Antibody variants against a LuxR-type regulator from Sutterellaceae

An aspartate in a short loop between two helices marked this site, with arginines on one side and glutamates on the other. The target was a LuxR C-terminal-related transcriptional regulator from Sutterellaceae, possibly a single domain, and the binder was an antibody Fv. All structures and binding effects described here were computed, not measured.

Target sequence: MNLYSQLTEHQKKVVSLVAKGLTCSIIGERLGKSRRTIERHRGNVLRILRVDTPEELNNILAQISNGS

Starting design: VH: EVQLQQSGTVLARPGTSVKMSCKASGYTLTDYSMHWVKQRPGQGLEWIGSINPYYGSTNYKQKFKGKAKLTAVTSASTAYMEVNSLTNEDSAVYYCTRLISWEGEDYWGQGTLVTVSA VL: DIQMTQTTSSLSASLGDRVTIGCRASQDISRYLNWYQQKPDGAVRLLIYYNDELYSGVPSRFSGSGSGTHFSLTISNLEQEDIGTYFCHQSLSIRQTFGSGTKLEIK

In silico complex, binder last:
């Protein structure tokens, strides 16, 4: 069981938008939440995944799309 | 309230090793990677490497692979760096830091001065 | 590794001046560019992160701009406390990189 599978569907959506380079303000507009709420959700997701850089995040997401 | 407290000045001879510490307080050590930065007198900041204390995984700038070793002891909330085979080029201040990436909080230790002399 | 270039190694300016310090990345780093100040006593602090976000507690006379590979830090209304060395830093990659620094002196 990888750490990504522990994310809720909302958290998976947030992390996918973060990986695309969207700001928390834009993510909030899309998801009907404030910028500050998205900042908090992003922080929680990044801590669950134990990633600290965009490269680390993209590596995790690339592994998931490769099926293992 | 987050603090990174580094160990004291080291005077060392060429060919020996030094192990310096970075004690973290005000947060759980395993929540973030710890980075190490070198600064020689009159020079800029040079990233050495990082450790993720949760996984124990390390990443190094190529020139420091085999030269520096990063470890962490989570029960002591402390990260360590050991620099081996010391030469004059290793004389520097070494910082531990919790570097910012997306947002939030950036913390630096006060630095450990290492002087290597015959 | 991603190289960060600050071509100006030192810069001298008068109190009240507007100062701009440049930084270039060897590849597109999107907005993952941060600016640090190192005071003469050695203390290092973050000024600007994510290209143009002002870090908590930093005076608003500091601002960042740019994108991709070309970035700048601007200090408006220069004050005596602004003496120090300014480094750009990329945090896109796992192996992080600092620029060589730009030393700012007050005439």
């Amino acid at each position: 069981m990888n750490l990504y599978s522990q994310l809720t569907e909302h958290q998976k959506k947030v992390v996918s938008l973060v990986a695309k380079g969207l700001t928390c303000s834009i993510i909030g507009e899309r998801l009907g939440k404030s910028r500050r709420t998205i900042e908090r959700h992003r922080g929680n997701v990044l801590r669950i995944l134990r990633v600290d850089t965009p490269e680390e995040l993209n590596n995790i997401l690339a592994q998931i799309s490769n099926g293992s | 309230e987050v603090q990174l407290q580094q160990s004291g000045t080291v005077l060392a001879r060429p060919g020996t090793s030094v192990k310096m510490s970075c004690k973290a307080s005000g947060y759980t050590l395993t929540d973030y990677s710890m980075h190490w930065v070198k600064q020689r007198p009159g020079q800029g900041l040079e990233w050495i490497g990082s450790i993720n204390p949760y996984y124990g995984s390390t990443n190094y700038k190529q020139k420091f692979k085999g030269k520096a070793k990063l470890t962490a002891v989570t029960s002591a909330s402390t990260a360590y760096m050991e620099v081996n085979s010391l030469t004059n080029e290793d004389s520097a201040v070494y910082y531990c830091t919790r570097l910012i990436s997306w947002e939030g909080e950036d913390y630096w230790g006060q630095g450990t001065l290492v002087t290597v002399s015959a | 590794d991603i190289q960060m270039t600050q071509t100006t190694s030192s810069l001298s300016a008068s109190l009240g001046d507007r100062v701009t310090i440049g930084c270039r990345a060897s590849q597109d780093i999107s907005r993952y560019l941060n600016w640090y100040q190192q005071k003469p006593d050695g203390a290092v602090r973050l000024l600007i992160y994510y290209n143009d976000e002002l870090y908590s507690g930093v005076p608003s006379r500091f601002s960042g701009s740019g994108s991709g590979t070309h970035f700048s830090l601007t200090i408006s209304n220069l004050e005596q406390e602004d003496i120090g060395t300014y480094f750009c830093h990329q945090s896109l990659s796992i192996r992080q990189t600092f620029g060589s620094g730009t030393k700012l002196e007050i005439k």

Numbering is sequential along each chain. H: and L: mark heavy- and light-chain residues, and target residues have no prefix. Initially, H:Ser33 hydrogen-bonded to the loop aspartate, Asp52, while H:Trp102 lay against Arg42, Leu46 and their neighbours. H:Tyr54 and H:Tyr55 covered Arg50, and CDR-L3 met Pro54, Glu55 and Glu56.

The first mutant, H:p.Ser33Asn + H:p.Ile100Phe + L:p.Ser91Asn, was predicted to improve binding. H:Asn33 hydrogen-bonded to both Asp52 and Glu56, where serine had bonded only to Asp52, and H:Asn52 also reached Glu56. A longer, neutral amide plausibly suited the paired carboxylates. H:Phe100 and L:Asn91 only grazed the target, though their contribution could not be separated. H:Trp102 gained Gly43 and a bond to the Asp52 backbone but left Thr53, Pro54 and Leu57. All three mutations were kept.

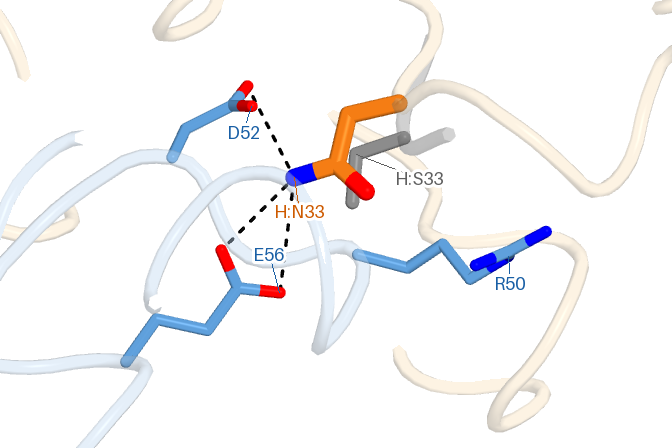
H:p.Ser33Asn near Arg50, Asp52 and Glu56, with the old binder laid onto the new pose; in close-ups the old side chain is gray, the new one orange and target residues blue. Each close-up shows one of several predicted models, with close polar atoms joined by dashes; only those that persist from model to model count as bonds in the text.

L:p.Tyr32Arg + L:p.Asp52Asn + L:p.Ile94Leu was inferior by the score to the best design so far and was dropped. L:Tyr32 had hydrogen-bonded to Arg42 and packed against it and Pro54. Arginine found the backbone of target Asp52 but put a positive charge beside Arg42, while L:Asn52 gave up a salt bridge to Arg36. L:Leu94 kept the isoleucine's contacts, so the charge changes seemed the likelier cause.

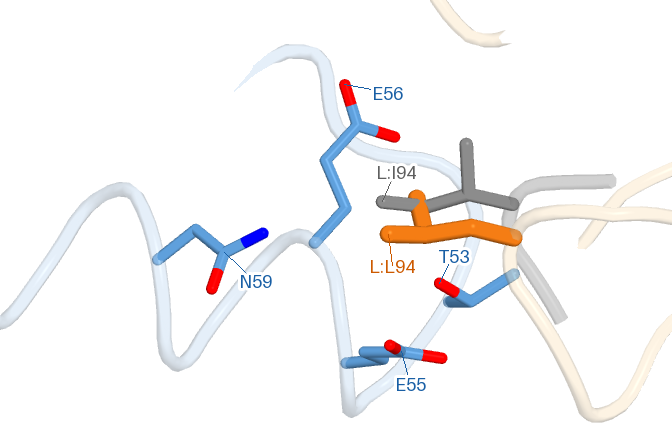
L:p.Ile94Leu beside Thr53, Glu55, Glu56 and Asn59.

H:p.Ser101Asp + L:p.Tyr50Phe + L:p.Leu92Pro was predicted to impair binding severely. In CDR-H3, H:Asp101 turned a faint contact into a salt bridge with Arg47. L:Phe50 still packed against Glu39, and L:Pro92 exchanged packing on Pro54 for a backbone hydrogen bond with Glu55. These contacts did not explain so large a loss.

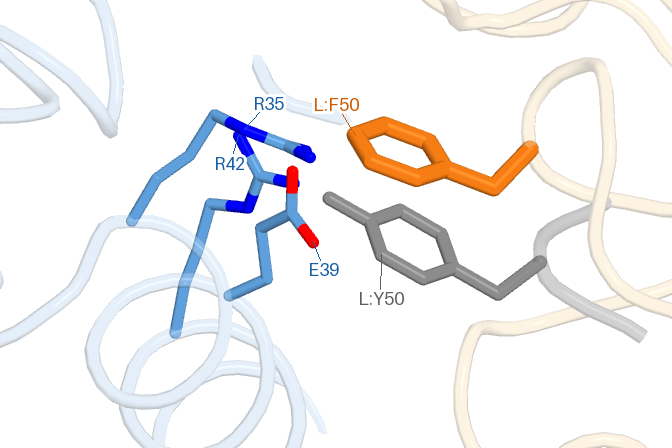
L:p.Tyr50Phe with Arg35, Glu39 and Arg42.

With H:p.Tyr54Phe + L:p.Tyr50His + L:p.Ile94Asn, the design was inferior by the score. H:Phe54 preserved the packing on Leu3 and Arg50. L:His50 left Glu39 and hydrogen-bonded to Arg42, which lost its bond to L:Tyr32. L:Asn94 gained a bond to Thr53 but no longer packed on Glu56, and H:Asp31 lost its backbone bond to Arg47. The new polar contacts apparently did not repay those surrendered.

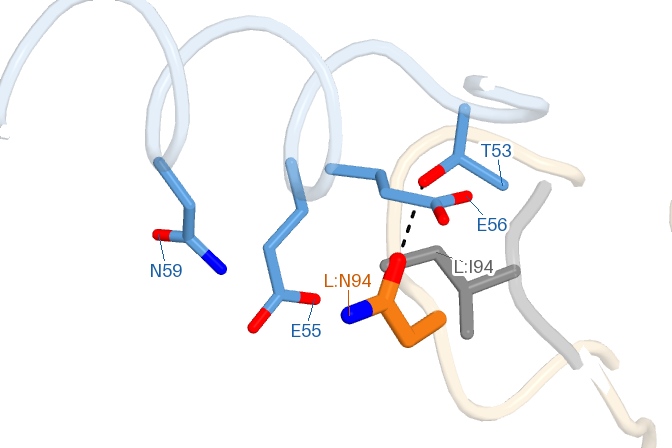
L:p.Ile94Asn among Thr53, Glu55, Glu56 and Asn59.

H:p.Phe100Trp + L:p.Leu92Lys + L:p.Ser93Ile left predicted binding about unchanged and was not adopted. L:Lys92 rested on Pro54 as leucine had, probably through its aliphatic stem, and the other two positions remained at the fringe of the interface. Heavy-chain hydrogen bonds around Arg50 were rearranged, with gains and losses that may have cancelled.

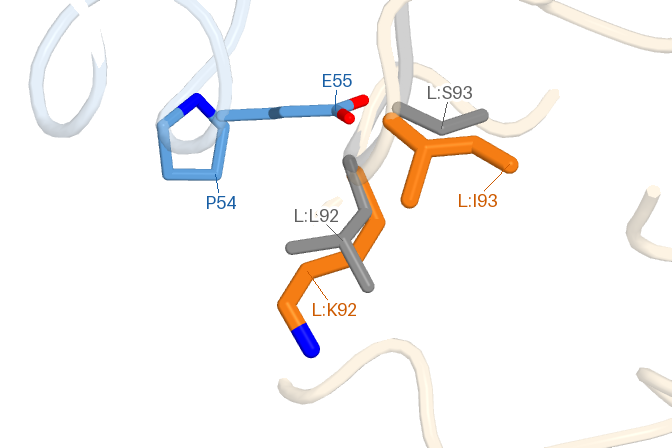
L:p.Leu92Lys + L:p.Ser93Ile near Pro54 and Glu55, with the old binder laid onto the new pose.

Next, H:p.Thr30Ala + L:p.Leu92Phe was predicted to impair binding. H:Ala30, like threonine, only brushed Arg50, while L:Phe92 failed to keep the leucine's packing on Pro54. Taken with the lysine and proline variants, this suggested that a flexible aliphatic chain fitted there better than a ring.

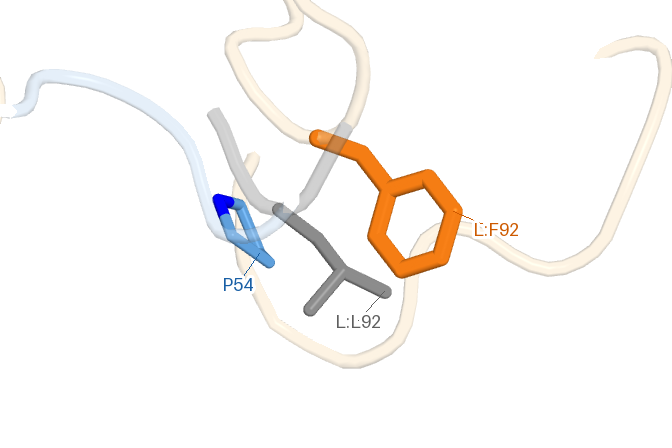
L:p.Leu92Phe next to Pro54.

The CDR-L1 mutant L:p.Ile29Leu + L:p.Ser30Leu was superior by the score and became the best design so far. Neither original residue had made a steady contact, and L:Leu29 still made none. L:Leu30, however, packed on Gly21. Glycine leaves its backbone exposed, and covering it may have usefully extended the interface.

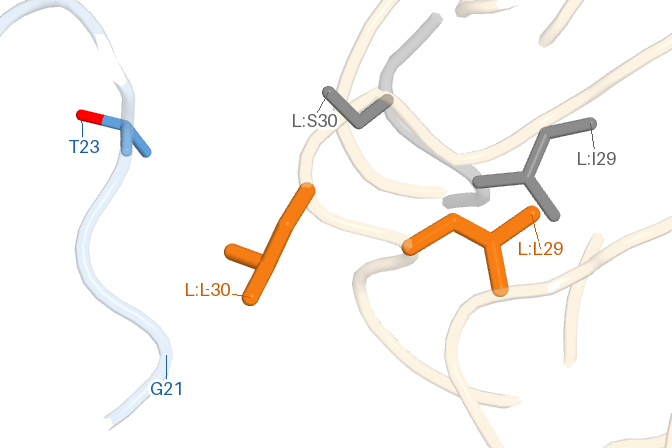
L:p.Ile29Leu + L:p.Ser30Leu near Gly21 and Thr23.

Two charge reversals, H:p.Asp31Lys + L:p.Glu53Lys, were together predicted to impair binding. H:Asp31 had made a salt bridge with Arg50 and a backbone hydrogen bond to Arg47, and lysine kept neither. In CDR-L2, L:Lys53 replaced a salt bridge to Arg36 with a like-charge pairing. Both lysines faced arginines, which probably outweighed relief from repulsion by Glu39.

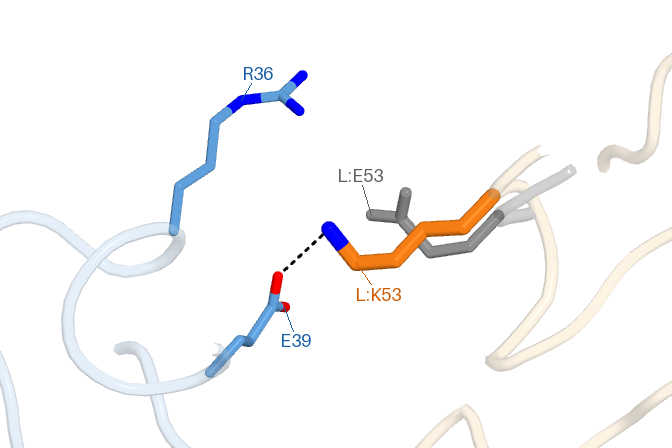
L:p.Glu53Lys with Arg36 and Glu39.

H:p.Asp31Glu + H:p.Glu103Leu + L:p.Leu30Tyr was far inferior by the score. H:Glu31 retained the charge yet lost both of the aspartate's bonds, hinting that length mattered too. H:Leu103 kept the glutamate's packing on Gly43 and Arg47 but not Asn44, and L:Tyr30 touched Thr23 instead of Gly21. H:Tyr32 also came away from Arg47.

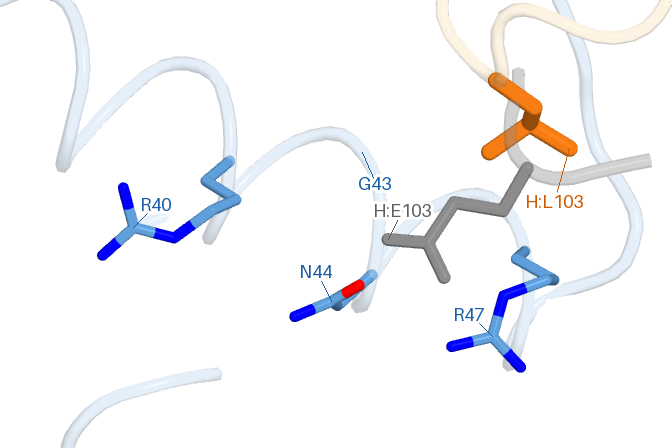
H:p.Glu103Leu facing Arg40, Gly43, Asn44 and Arg47.

H:p.Pro53Ala + L:p.Arg31Gln + L:p.Glu53Asp was predicted to improve binding and was carried forward whole. L:Gln31 removed a positive charge near Arg35, which then formed a salt bridge with L:Asp52. L:Tyr50 gained packing on Cys24 and a hydrogen bond to its backbone. L:Asp53 lost the bridge to Arg36 and stayed near Glu39, while H:Ala53, like proline, made no steady contact. Reduced repulsion at Arg35 was a plausible explanation, although no variant isolated it.

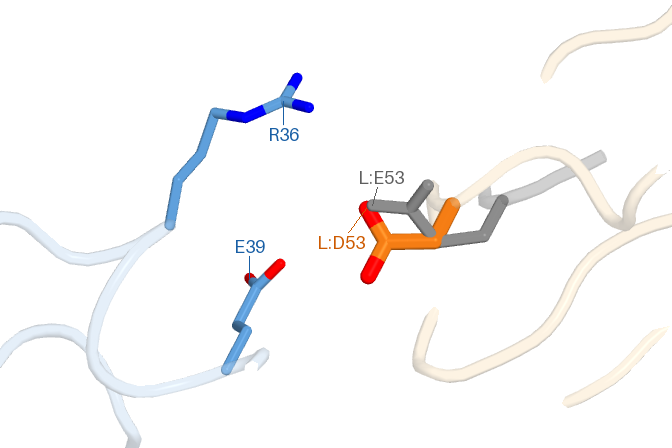
L:p.Glu53Asp with Arg36 and Glu39.

Against this new best, H:p.Glu103Asp + L:p.Tyr50Lys + L:p.Ile94Leu was greatly inferior by the score. The shorter H:Asp103 held Arg47 but no longer reached Gly43 or Asn44. L:Lys50 lost the tyrosine's bond to Cys24 and its packing on Cys24, Glu39 and Arg42, while L:Leu94 again matched isoleucine. New salt bridges from CDR-L2 to Arg36 apparently could not offset the lost fit.

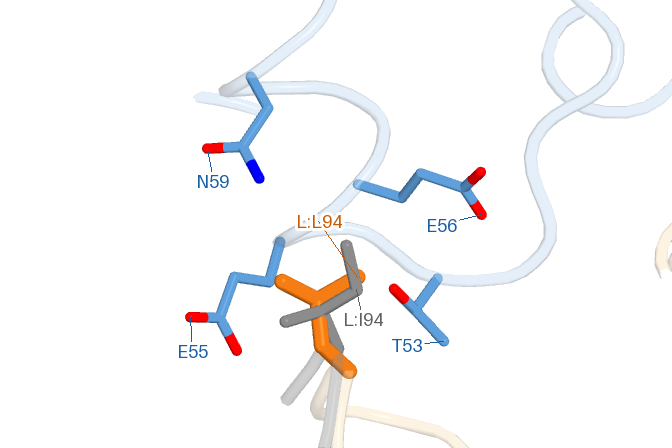
L:p.Ile94Leu alongside Thr53, Glu55, Glu56 and Asn59.

A large impairment of binding was predicted for H:p.Tyr55Ser + L:p.Leu30Phe. In CDR-H2, H:Tyr55 had packed on Leu49, Arg50 and Ile60 and hydrogen-bonded to the Leu49 backbone. Serine reached none of them, and nearby bonds to Arg47, Arg50 and Glu56 disappeared. Since L:Phe30 still covered Gly21, the missing tyrosine was the stronger suspect.

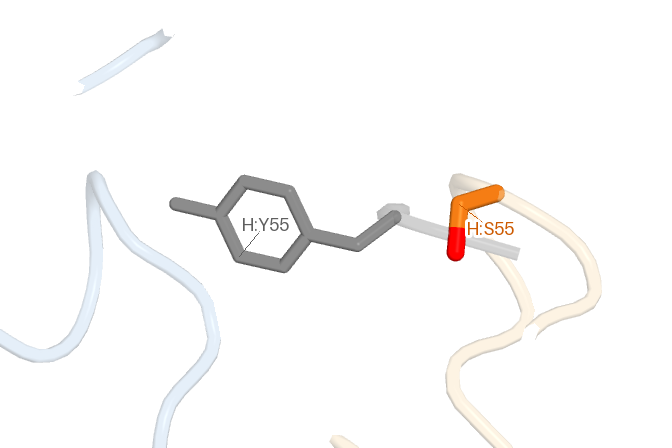
H:p.Tyr55Ser, with the old binder laid onto the new pose and no target residue near enough to draw.

H:p.Tyr54Arg + H:p.Ser101Trp + L:p.Gln96Leu was markedly inferior by the score. H:Arg54 kept Leu3 but left Arg50, as like charges might. H:Trp101 packed on Arg47 in place of the serine's backbone hydrogen bond, and H:Asp31 and H:Tyr32 both lost that arginine, suggesting crowding. L:Leu96 made only a faint contact with Thr53, where glutamine had packed.

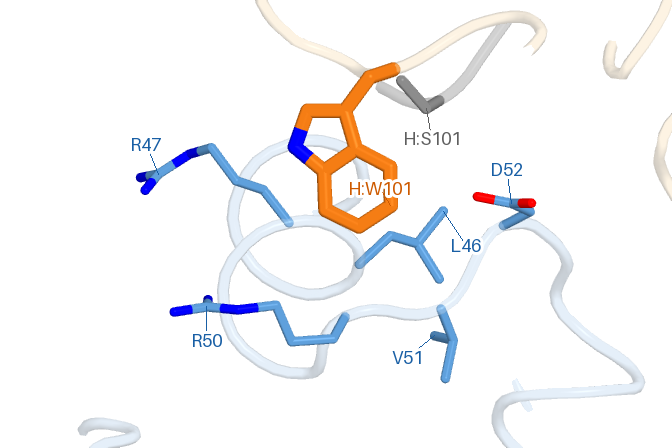
H:p.Ser101Trp near Leu46, Arg47, Arg50, Val51 and Asp52.

H:p.Asn33Ser + H:p.Glu103Ile + L:p.Asn91Ser, which restored two starting residues, was predicted to impair binding sharply. H:Ser33 kept a bond to Asp52, but the bonds to Glu56 from this position and H:Asn52 vanished. H:Ile103 packed only on Gly43, and L:Ser91 remained peripheral. Arg47 gained a salt bridge with H:Asp31 but lost two hydrogen bonds to the binder's backbone. The result fitted a role for both H:Asn33 and H:Glu103 without separating them.

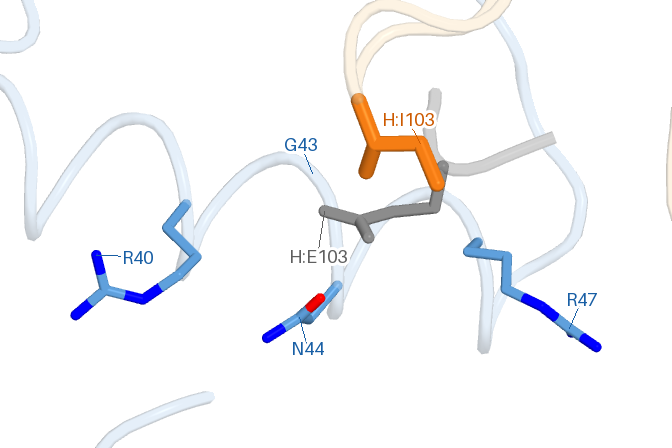
H:p.Glu103Ile facing Arg40, Gly43, Asn44 and Arg47.

The mutant H:p.Asp31Ser + H:p.Tyr54Asn + H:p.Ser101Glu was far inferior by the score. The antibody adopted a different pose, in which H:Ser31 and H:Asn54 had no steady contacts and H:Glu101 bonded to His10 instead of Arg47. Removing both an acid and an aromatic ring from around Arg50 may have released that anchor.

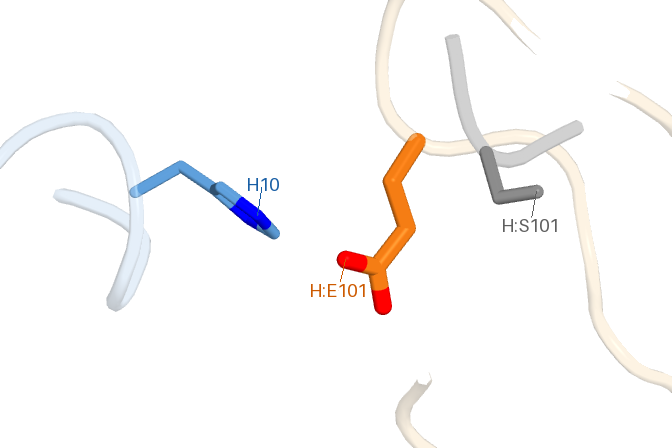
H:p.Ser101Glu with His10, the old binder laid onto the new pose.

H:p.Tyr32Val + H:p.Arg98Gly + H:p.Trp102Thr was predicted to impair binding. H:Val32 lost the packing on Arg47, and H:Gly98 a faint contact with Asp52. H:Trp102 had spanned Arg42, Gly43, Leu46 and Asp52, with a bond to the Asp52 backbone, whereas threonine touched only Leu46. The smaller side chains probably left this surface underfilled.

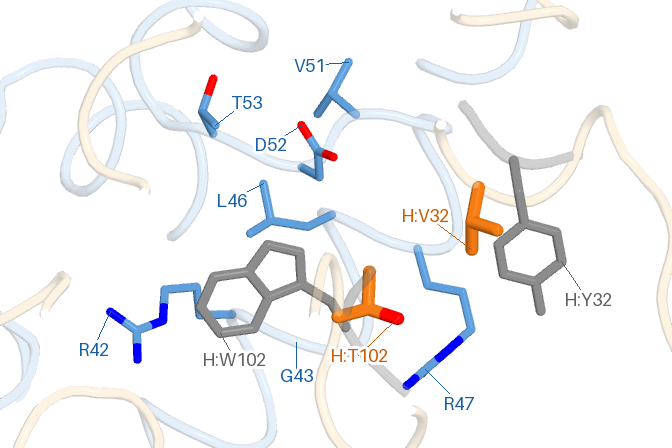
H:p.Tyr32Val + H:p.Trp102Thr near Arg42, Gly43, Leu46, Arg47 and Asp52.

The best design overall was therefore the tenth mutant, which also carried the mutations of the first and seventh. It was far superior to the start by the score, with a confidently predicted interface.

Final design: VH: EVQLQQSGTVLARPGTSVKMSCKASGYTLTDYNMHWVKQRPGQGLEWIGSINAYYGSTNYKQKFKGKAKLTAVTSASTAYMEVNSLTNEDSAVYYCTRLFSWEGEDYWGQGTLVTVSA VL: DIQMTQTTSSLSASLGDRVTIGCRASQDLLQYLNWYQQKPDGAVRLLIYYNDDLYSGVPSRFSGSGSGTHFSLTISNLEQEDIGTYFCHQNLSIRQTFGSGTKLEIK

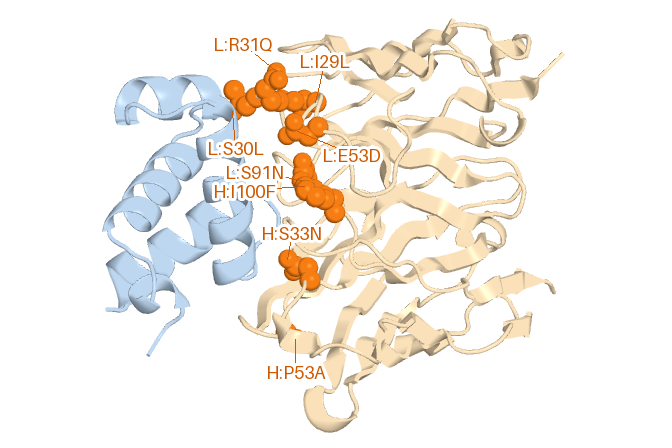
The whole final complex, with the target pale blue, the binder pale orange and side chains that differ from the start as orange spheres.

Because mutations came in groups, preferences at individual positions remained inferences. The predictions favored neutral hydrogen-bond donors at Asp52 and Glu56, supplied by H:Asn33 and H:Asn52, with H:His35 also bonding to Asp52. Around Arg47 and Arg50 they favored a short acid at H:31, tyrosines at H:32, H:54 and H:55, and a small serine at H:101. The helix bearing Gly43 was best covered by the broad ring of H:Trp102 and the full length of H:Glu103.

On the light chain, the predictions favored tyrosines at L:32 and L:50 against Arg42, leucines at L:30 and L:92 over Gly21 and Pro54, and L:Ile94 against Glu55 and Glu56. Near Arg35 they favored neutral L:Gln31 with acidic L:Asp52. They argued against positive charges facing the target's arginines, shrinking the contacting aromatics, and accepting a new salt bridge at the cost of established packing and backbone hydrogen bonds.